Substitutions in a nanobody designed against a RimJ/RimL family acetyltransferase

The target was a RimJ/RimL family protein N-acetyltransferase from Micrococcales, possibly a single domain of it.

Target sequence: MADTLRAWSANADSTGVGFAVSPLGGDDLIGHVAFYGVNPVIRAATLGVMLGPDHVGLGYGADAVSTIVRYGFLEFGLNRIDLSVWAFNTRAIRTYEKTGFTREGRRRETVFHDGEFHDEILMSILAREWRDRS

Starting nanobody sequence: QVQLQESGGGLVQAGGSLRLSCTYSGQTLFIVFTGWFRQAPGKERETVATIGIFSGKTQYADAVKGRFTISRDNAKDTVYLEMNSLKPEDTAVYYCASAVLDPGLRFKFNWGQGTQVTVSS

Predicted starting complex, target first:
Amino acid sequence: MADTLRAWSANADSTGVGFAVSPLGGDDLIGHVAFYGVNPVIRAATLGVMLGPDHVGLGYGADAVSTIVRYGFLEFGLNRIDLSVWAFNTRAIRTYEKTGFTREGRRRETVFHDGEFHDEILMSILAREWRDRS
Amino acid sequence: QVQLQESGGGLVQAGGSLRLSCTYSGQTLFIVFTGWFRQAPGKERETVATIGIFSGKTQYADAVKGRFTISRDNAKDTVYLEMNSLKPEDTAVYYCASAVLDPGLRFKFNWGQGTQVTVSS
Repeated sequence: MADTLRAWSANADSTGVGFAVSPLGGDDLIGHVAFYGVNPVIRAATLGVMLGPDHVGLGYGADAVSTIVRYGFLEFGLNRIDLSVWAFNTRAIRTYEKTGFTREGRRRETVFHDGEFHDEILMSILAREWRDRS
Repeated sequence: QVQLQESGGGLVQAGGSLRLSCTYSGQTLFIVFTGWFRQAPGKERETVATIGIFSGKTQYADAVKGRFTISRDNAKDTVYLEMNSLKPEDTAVYYCASAVLDPGLRFKFNWGQGTQVTVSS
């Protein structure tokens, strides 16, 4: 559902998006990224991704995440990128695992959705792990 | 900046084949996916085929499934569209475009100039 998509930091391929034109900024814009919670001492940031609805990018979530991670390590010099994902979003979790994220924790009942409480899965990737996969 | 150069268009008889090429250069490290799009006179631009850079996943418009094949050669920074069993309704300007993560942390399309494909009956 659209609300679930917007609440996730990994919006890619969780809904039907895919047309070249984005409502966010004209014909050539298809989405954006946020790195937040930046800690310059350990060079860490939390990843957020928003892809607009009806993009031709539908089904390219792993490609988008892989590119974002590369940008974070190569251009921002990060050592660590982390995120949280709702535990019931198994497709997003698998996408993050395919792109190199490791599960590192579980926060109990931090999400309320459709009248039920759900856990969040904490995931991260370190620069050395990314380089070893390259 | 990513620059895209299409080639391989031309005039072909119905039932014939063409191979389009799209070569990209410049800051290519942050391409997410690349695709072919087409626009016939008086019609809206439509997606023909796309391919993901990390996954290799391909997607096709229904009108071209089974006739067109998108592929890429990473060593040459080139994406191909093999077009077989061409029909007059495939006549259009074909554009290559790449979805790229830019320095402003936005995913944007970069477009090529287009190459004309004309299919005569």

The site on the target comprised a helix running from D63 to F76, a strand from I30 to F35, and loops carrying D28, L29 and V56 to Y60. Both chains are numbered sequentially, without an antibody numbering scheme. All structures and binding effects here were predicted, and none was measured. Each mutant was made from, and compared with, the working design, meaning the best one so far.

The first mutant was L29F/F54S. In the nanobody, L29 of CDR1 grazed target R70, while F54 of CDR2 lay against target A62, D63, S66 and T99 and made a backbone hydrogen bond to D63. The pair was predicted to bind far worse, and no reliable pose emerged. Losing the broad ring at 54 was a plausible cause, but the two substitutions could not be separated.

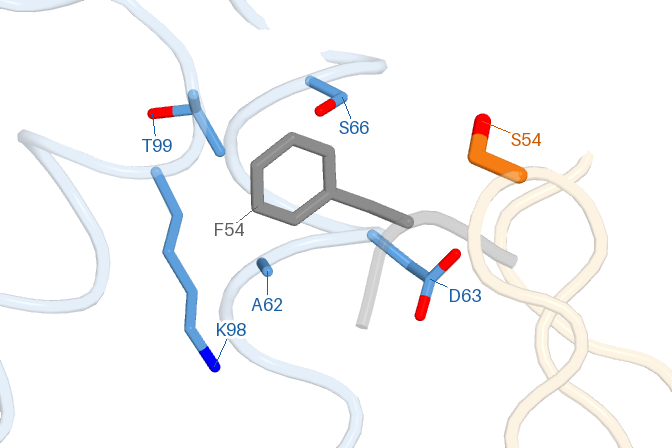
F54S beside target A62, D63, S66 and T99, with the old side chain gray, the new one orange and target residues blue. The close-ups each come from a single predicted structure, whose polar contacts are dashed; a bond that most other predictions lack is treated as absent in the text.

F33W enlarged a CDR1 ring that rested on target I30, V56, G57 and Y60. It was predicted to bind worse. Tryptophan touched only target L58 and Y60, and nanobody Q59 lost its packing on Y60, suggesting that the larger ring could not settle where phenylalanine had.

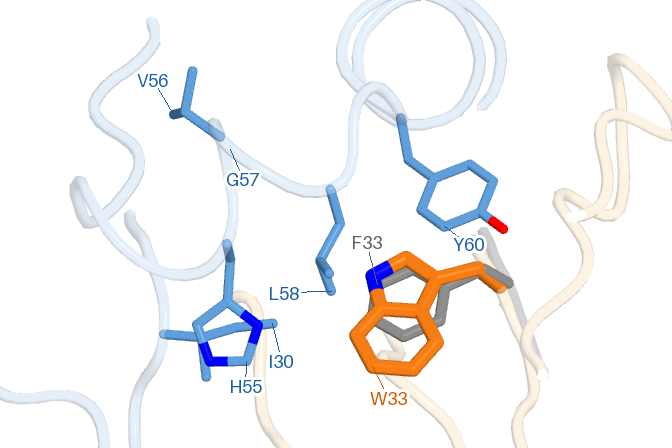
F33W with target I30, V56, G57, L58 and Y60.

I53M changed a CDR2 residue that held target D63 through a backbone hydrogen bond. Predicted binding stayed about the same, and the substitution was set aside. Methionine kept the bond, as expected of a contact that does not use the side chain.

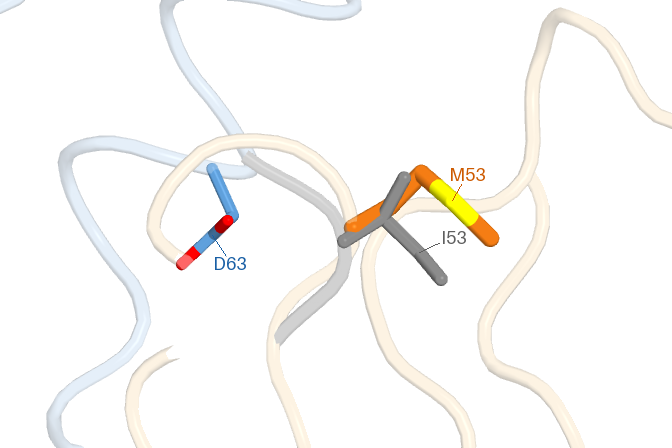
I53M next to target D63.

V32I/F54I combined a CDR1 position touching target D63, A64 and T67 with the CDR2 ring over A62, D63, S66 and T99. Together they were predicted to destabilize the complex. Nanobody I32 kept valine's contacts, but I54 packed only on S66. It retained its backbone bond to D63, whereas nanobody I53 lost its own. Reduced coverage of the helix may have mattered, though neither substitution was tested alone.

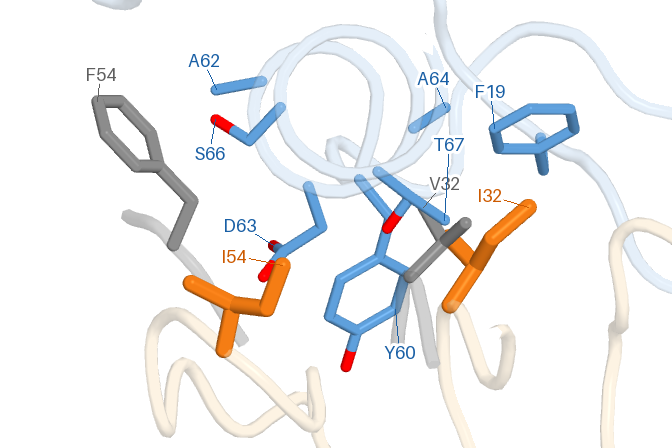
V32I/F54I with target A62, D63, A64, S66 and T67.

In CDR3, K108R exchanged a lysine lying against target D28 and L29. The predicted effect was negligible, so lysine stayed. Arginine touched only D28, and nanobody F33 shifted from target G57 to L58. Either long, positive side chain seemed acceptable beside the aspartate.

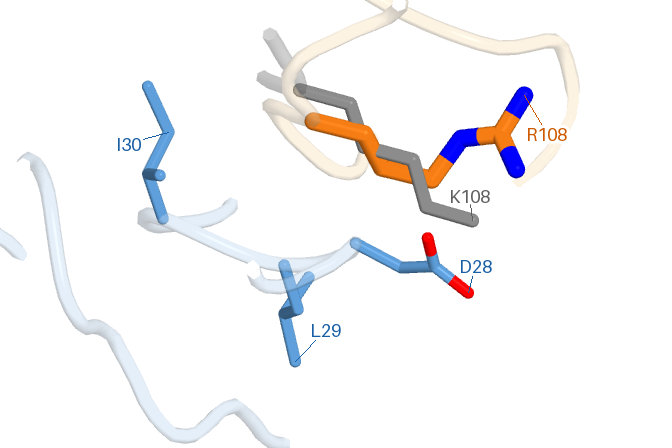
K108R alongside target D28, L29 and I30.

Next came I51P/L105W. Nanobody I51, in CDR2, made a backbone hydrogen bond to target Y60. L105, in CDR3, paired its backbone with target V33 and packed against V33, Y71 and F76. This mutant was predicted to destabilize the complex severely and could not be placed with confidence. Proline lacks a backbone NH and tryptophan needs much more room than leucine, so either could have been responsible.

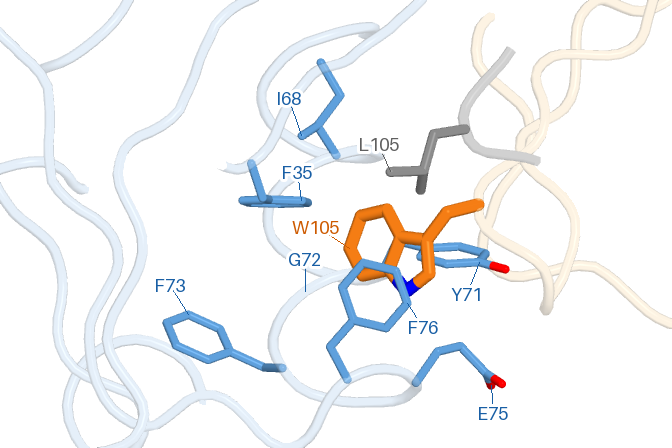
L105W, overlaid on the earlier design's pose, with target F35, I68, Y71 and F76.

L101R introduced a charge where a CDR3 leucine met target T67, I68 and Y71. Much worse binding was predicted, with no dependable pose. This part of the helix is largely nonpolar, and burying arginine there without an acidic partner was probably costly.

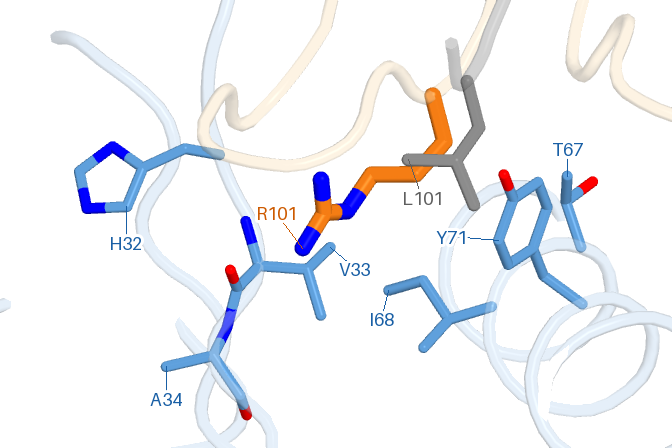
L101R, overlaid on the earlier design's pose, near target V33, T67, I68 and Y71.

V32A trimmed the CDR1 valine that touched target D63, A64 and T67. It was predicted to bind better and became the working design. Alanine touched only D63. Nanobody F107 gained contact with target T67 but stopped packing on G31, and nanobody K57 stopped packing on target Y60. The smaller side chain may have let F107 approach the helix, although the contacts alone did not clearly explain the gain.

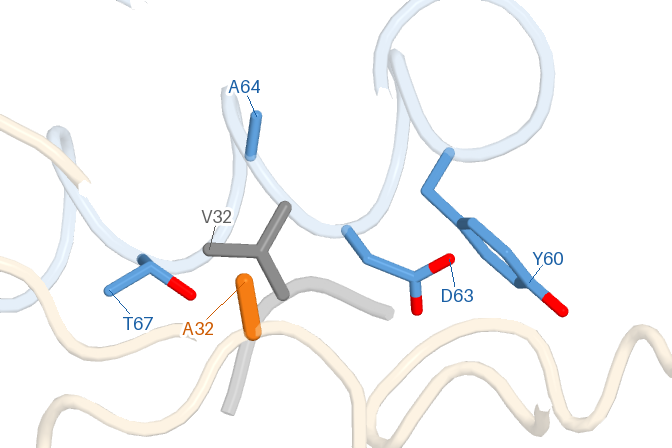
V32A with target Y60, D63, A64 and T67.

G52V added a side chain to a CDR2 glycine that just brushed target Y60 and D63. The prediction was for far worse binding, and no convincing pose was found. With neighboring residues hydrogen bonding to Y60 and D63 through their backbones, valine probably either crowded the target or distorted the loop.

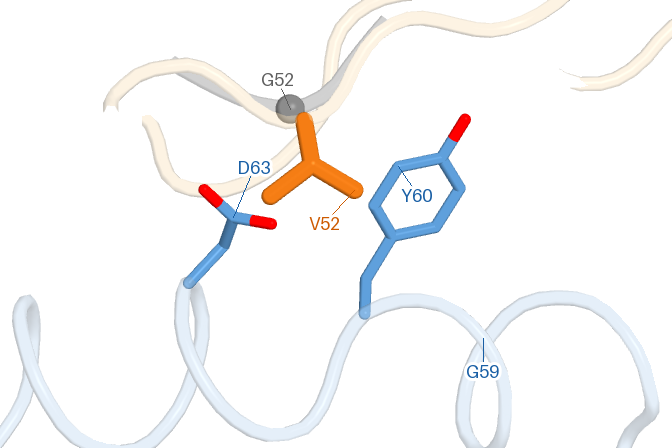
G52V, overlaid on the earlier design's pose, beside target G59, Y60 and D63.

F33Q put a polar side chain in place of the CDR1 ring, which now rested on target V56 and Y60. It was predicted to destabilize the complex greatly. Glutamine still touched Y60 and hydrogen bonded to the backbone of target L58, but left V56. Nanobody T50 lost its hydrogen bonds to Y60, and nanobody F30 lost contact with target R70. Together with F33W, this suggested that the position needed both phenylalanine's nonpolar face and its size.

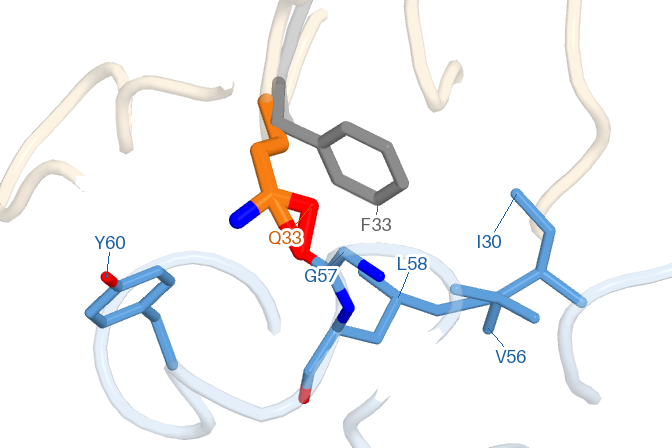
F33Q among target I30, V56, G57, L58 and Y60.

F30L/F107T replaced two nanobody rings. F30, in CDR1, covered target T67, R70, Y71 and E75. F107, in CDR3, paired its backbone with target I30 and G31 and packed on I30, V33, A64 and T67. The mutant was predicted to bind far worse and had no trustworthy pose. It probably gave up too much nonpolar surface, though each substitution's share was unknown.

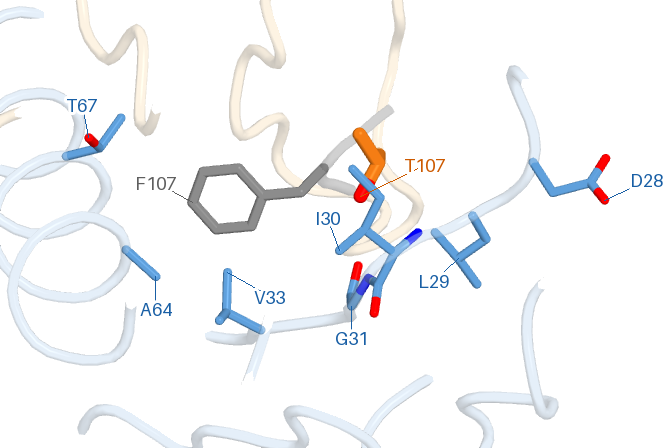
F107T, overlaid on the earlier design's pose, with target I30, G31, V33, A64 and T67.

F30I/Q59M changed that same CDR1 ring along with a CDR2 glutamine lying against target Y60. Worse binding was predicted. Methionine still touched Y60, while the new isoleucine reached only Y71, leaving target T67, R70 and E75. That lost coverage was a plausible cause, but a cost from Q59M could not be excluded.

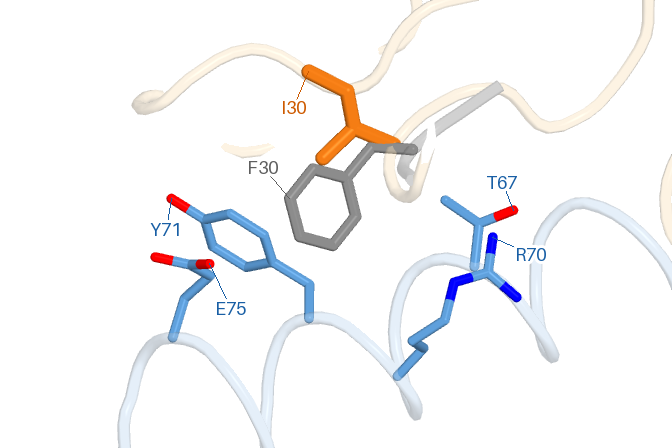
F30I facing target T67, R70, Y71 and E75.

I53M/F109W paired the CDR2 position bonded through its backbone to target D63 with a CDR3 ring that, in the working design, touched only target I30. The pair was predicted to stabilize the complex and became the working design. Nanobody M53 kept its bond. W109 packed on target D28, I30 and V56 and formed a backbone hydrogen bond with D28, recovering contacts that F109 had made at the start. Since I53M alone had been neutral earlier, the broader ring was the likelier contributor, although F109W was never tested by itself.

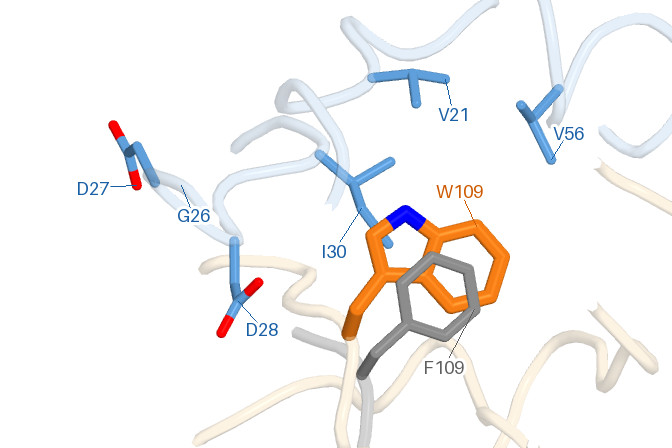
F109W with target D28, I30 and V56.

F54L replaced the CDR2 ring, which now packed on target D63 and S66 and kept its backbone bond to D63. This mutant was predicted to bind far worse. Leucine retained the bond but packed only on S66. Nanobody Q59 gained contact with target L58, but F33 and F37 lost target G57 and V56, respectively, and K57 lost its backbone bond to Y60. The flat ring may therefore have helped seat the surrounding interface, consistent with both earlier mutants that lacked it.

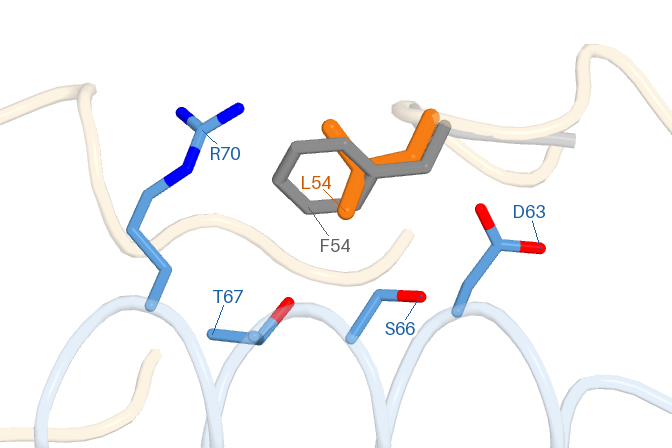
F54L near target D63, S66, T67 and R70.

L105V shortened the CDR3 leucine that paired its backbone with target V33 and packed on V33, Y71 and F76. The change was predicted to destabilize the complex. Valine touched only V33 and lost the backbone bond, while nanobody R106 and W109 stopped packing on target H32 and D28, respectively. Leucine's reach apparently helped bridge strand and helix.

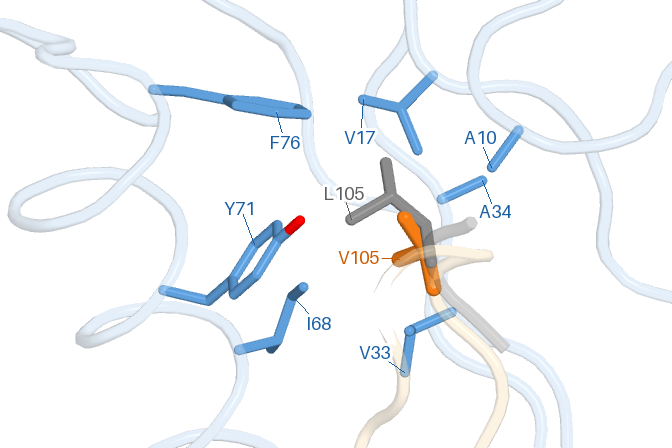
L105V with target V33, I68, Y71 and F76.

The best design carried V32A/I53M/F109W. It was predicted to bind far better than the starting nanobody, with moderate confidence in the modelled interface.

Final nanobody sequence: QVQLQESGGGLVQAGGSLRLSCTYSGQTLFIAFTGWFRQAPGKERETVATIGMFSGKTQYADAVKGRFTISRDNAKDTVYLEMNSLKPEDTAVYYCASAVLDPGLRFKWNWGQGTQVTVSS

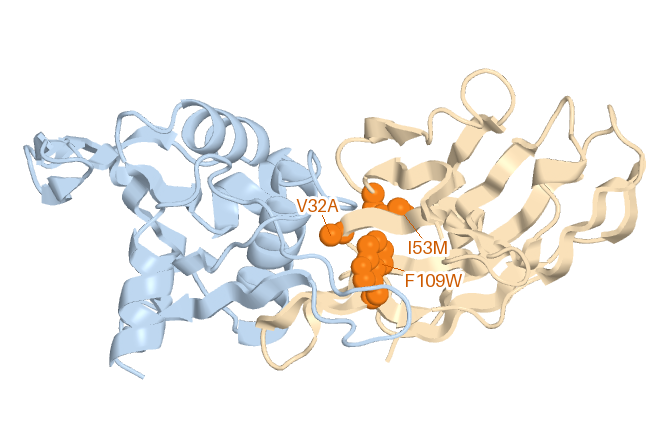
The final complex, with the target pale blue, the nanobody pale orange and side chains differing from the start as orange spheres.

For this target, the predictions favored nonpolar side chains of well-matched size, supported by backbone hydrogen bonds. In CDR3, that meant leucines at 101 and 105 against the target face around Y71, F107 between strand and helix, and W109 over target D28, I30 and V56. In CDR1 and CDR2, they favored F33 against target Y60, F54 over D63 and S66, and F30 along the helix, while the CDR2 backbone held Y60 and D63. Support for nanobody F30, F107 and W109 came only from paired substitutions.

Small residues suited nanobody positions 32 and 52, while 53 and 108 tolerated conservative changes. The predictions argued against a charge at 101, a shorter side chain at 105, valine at 52, a larger or polar residue at 33, and losing the ring at 54.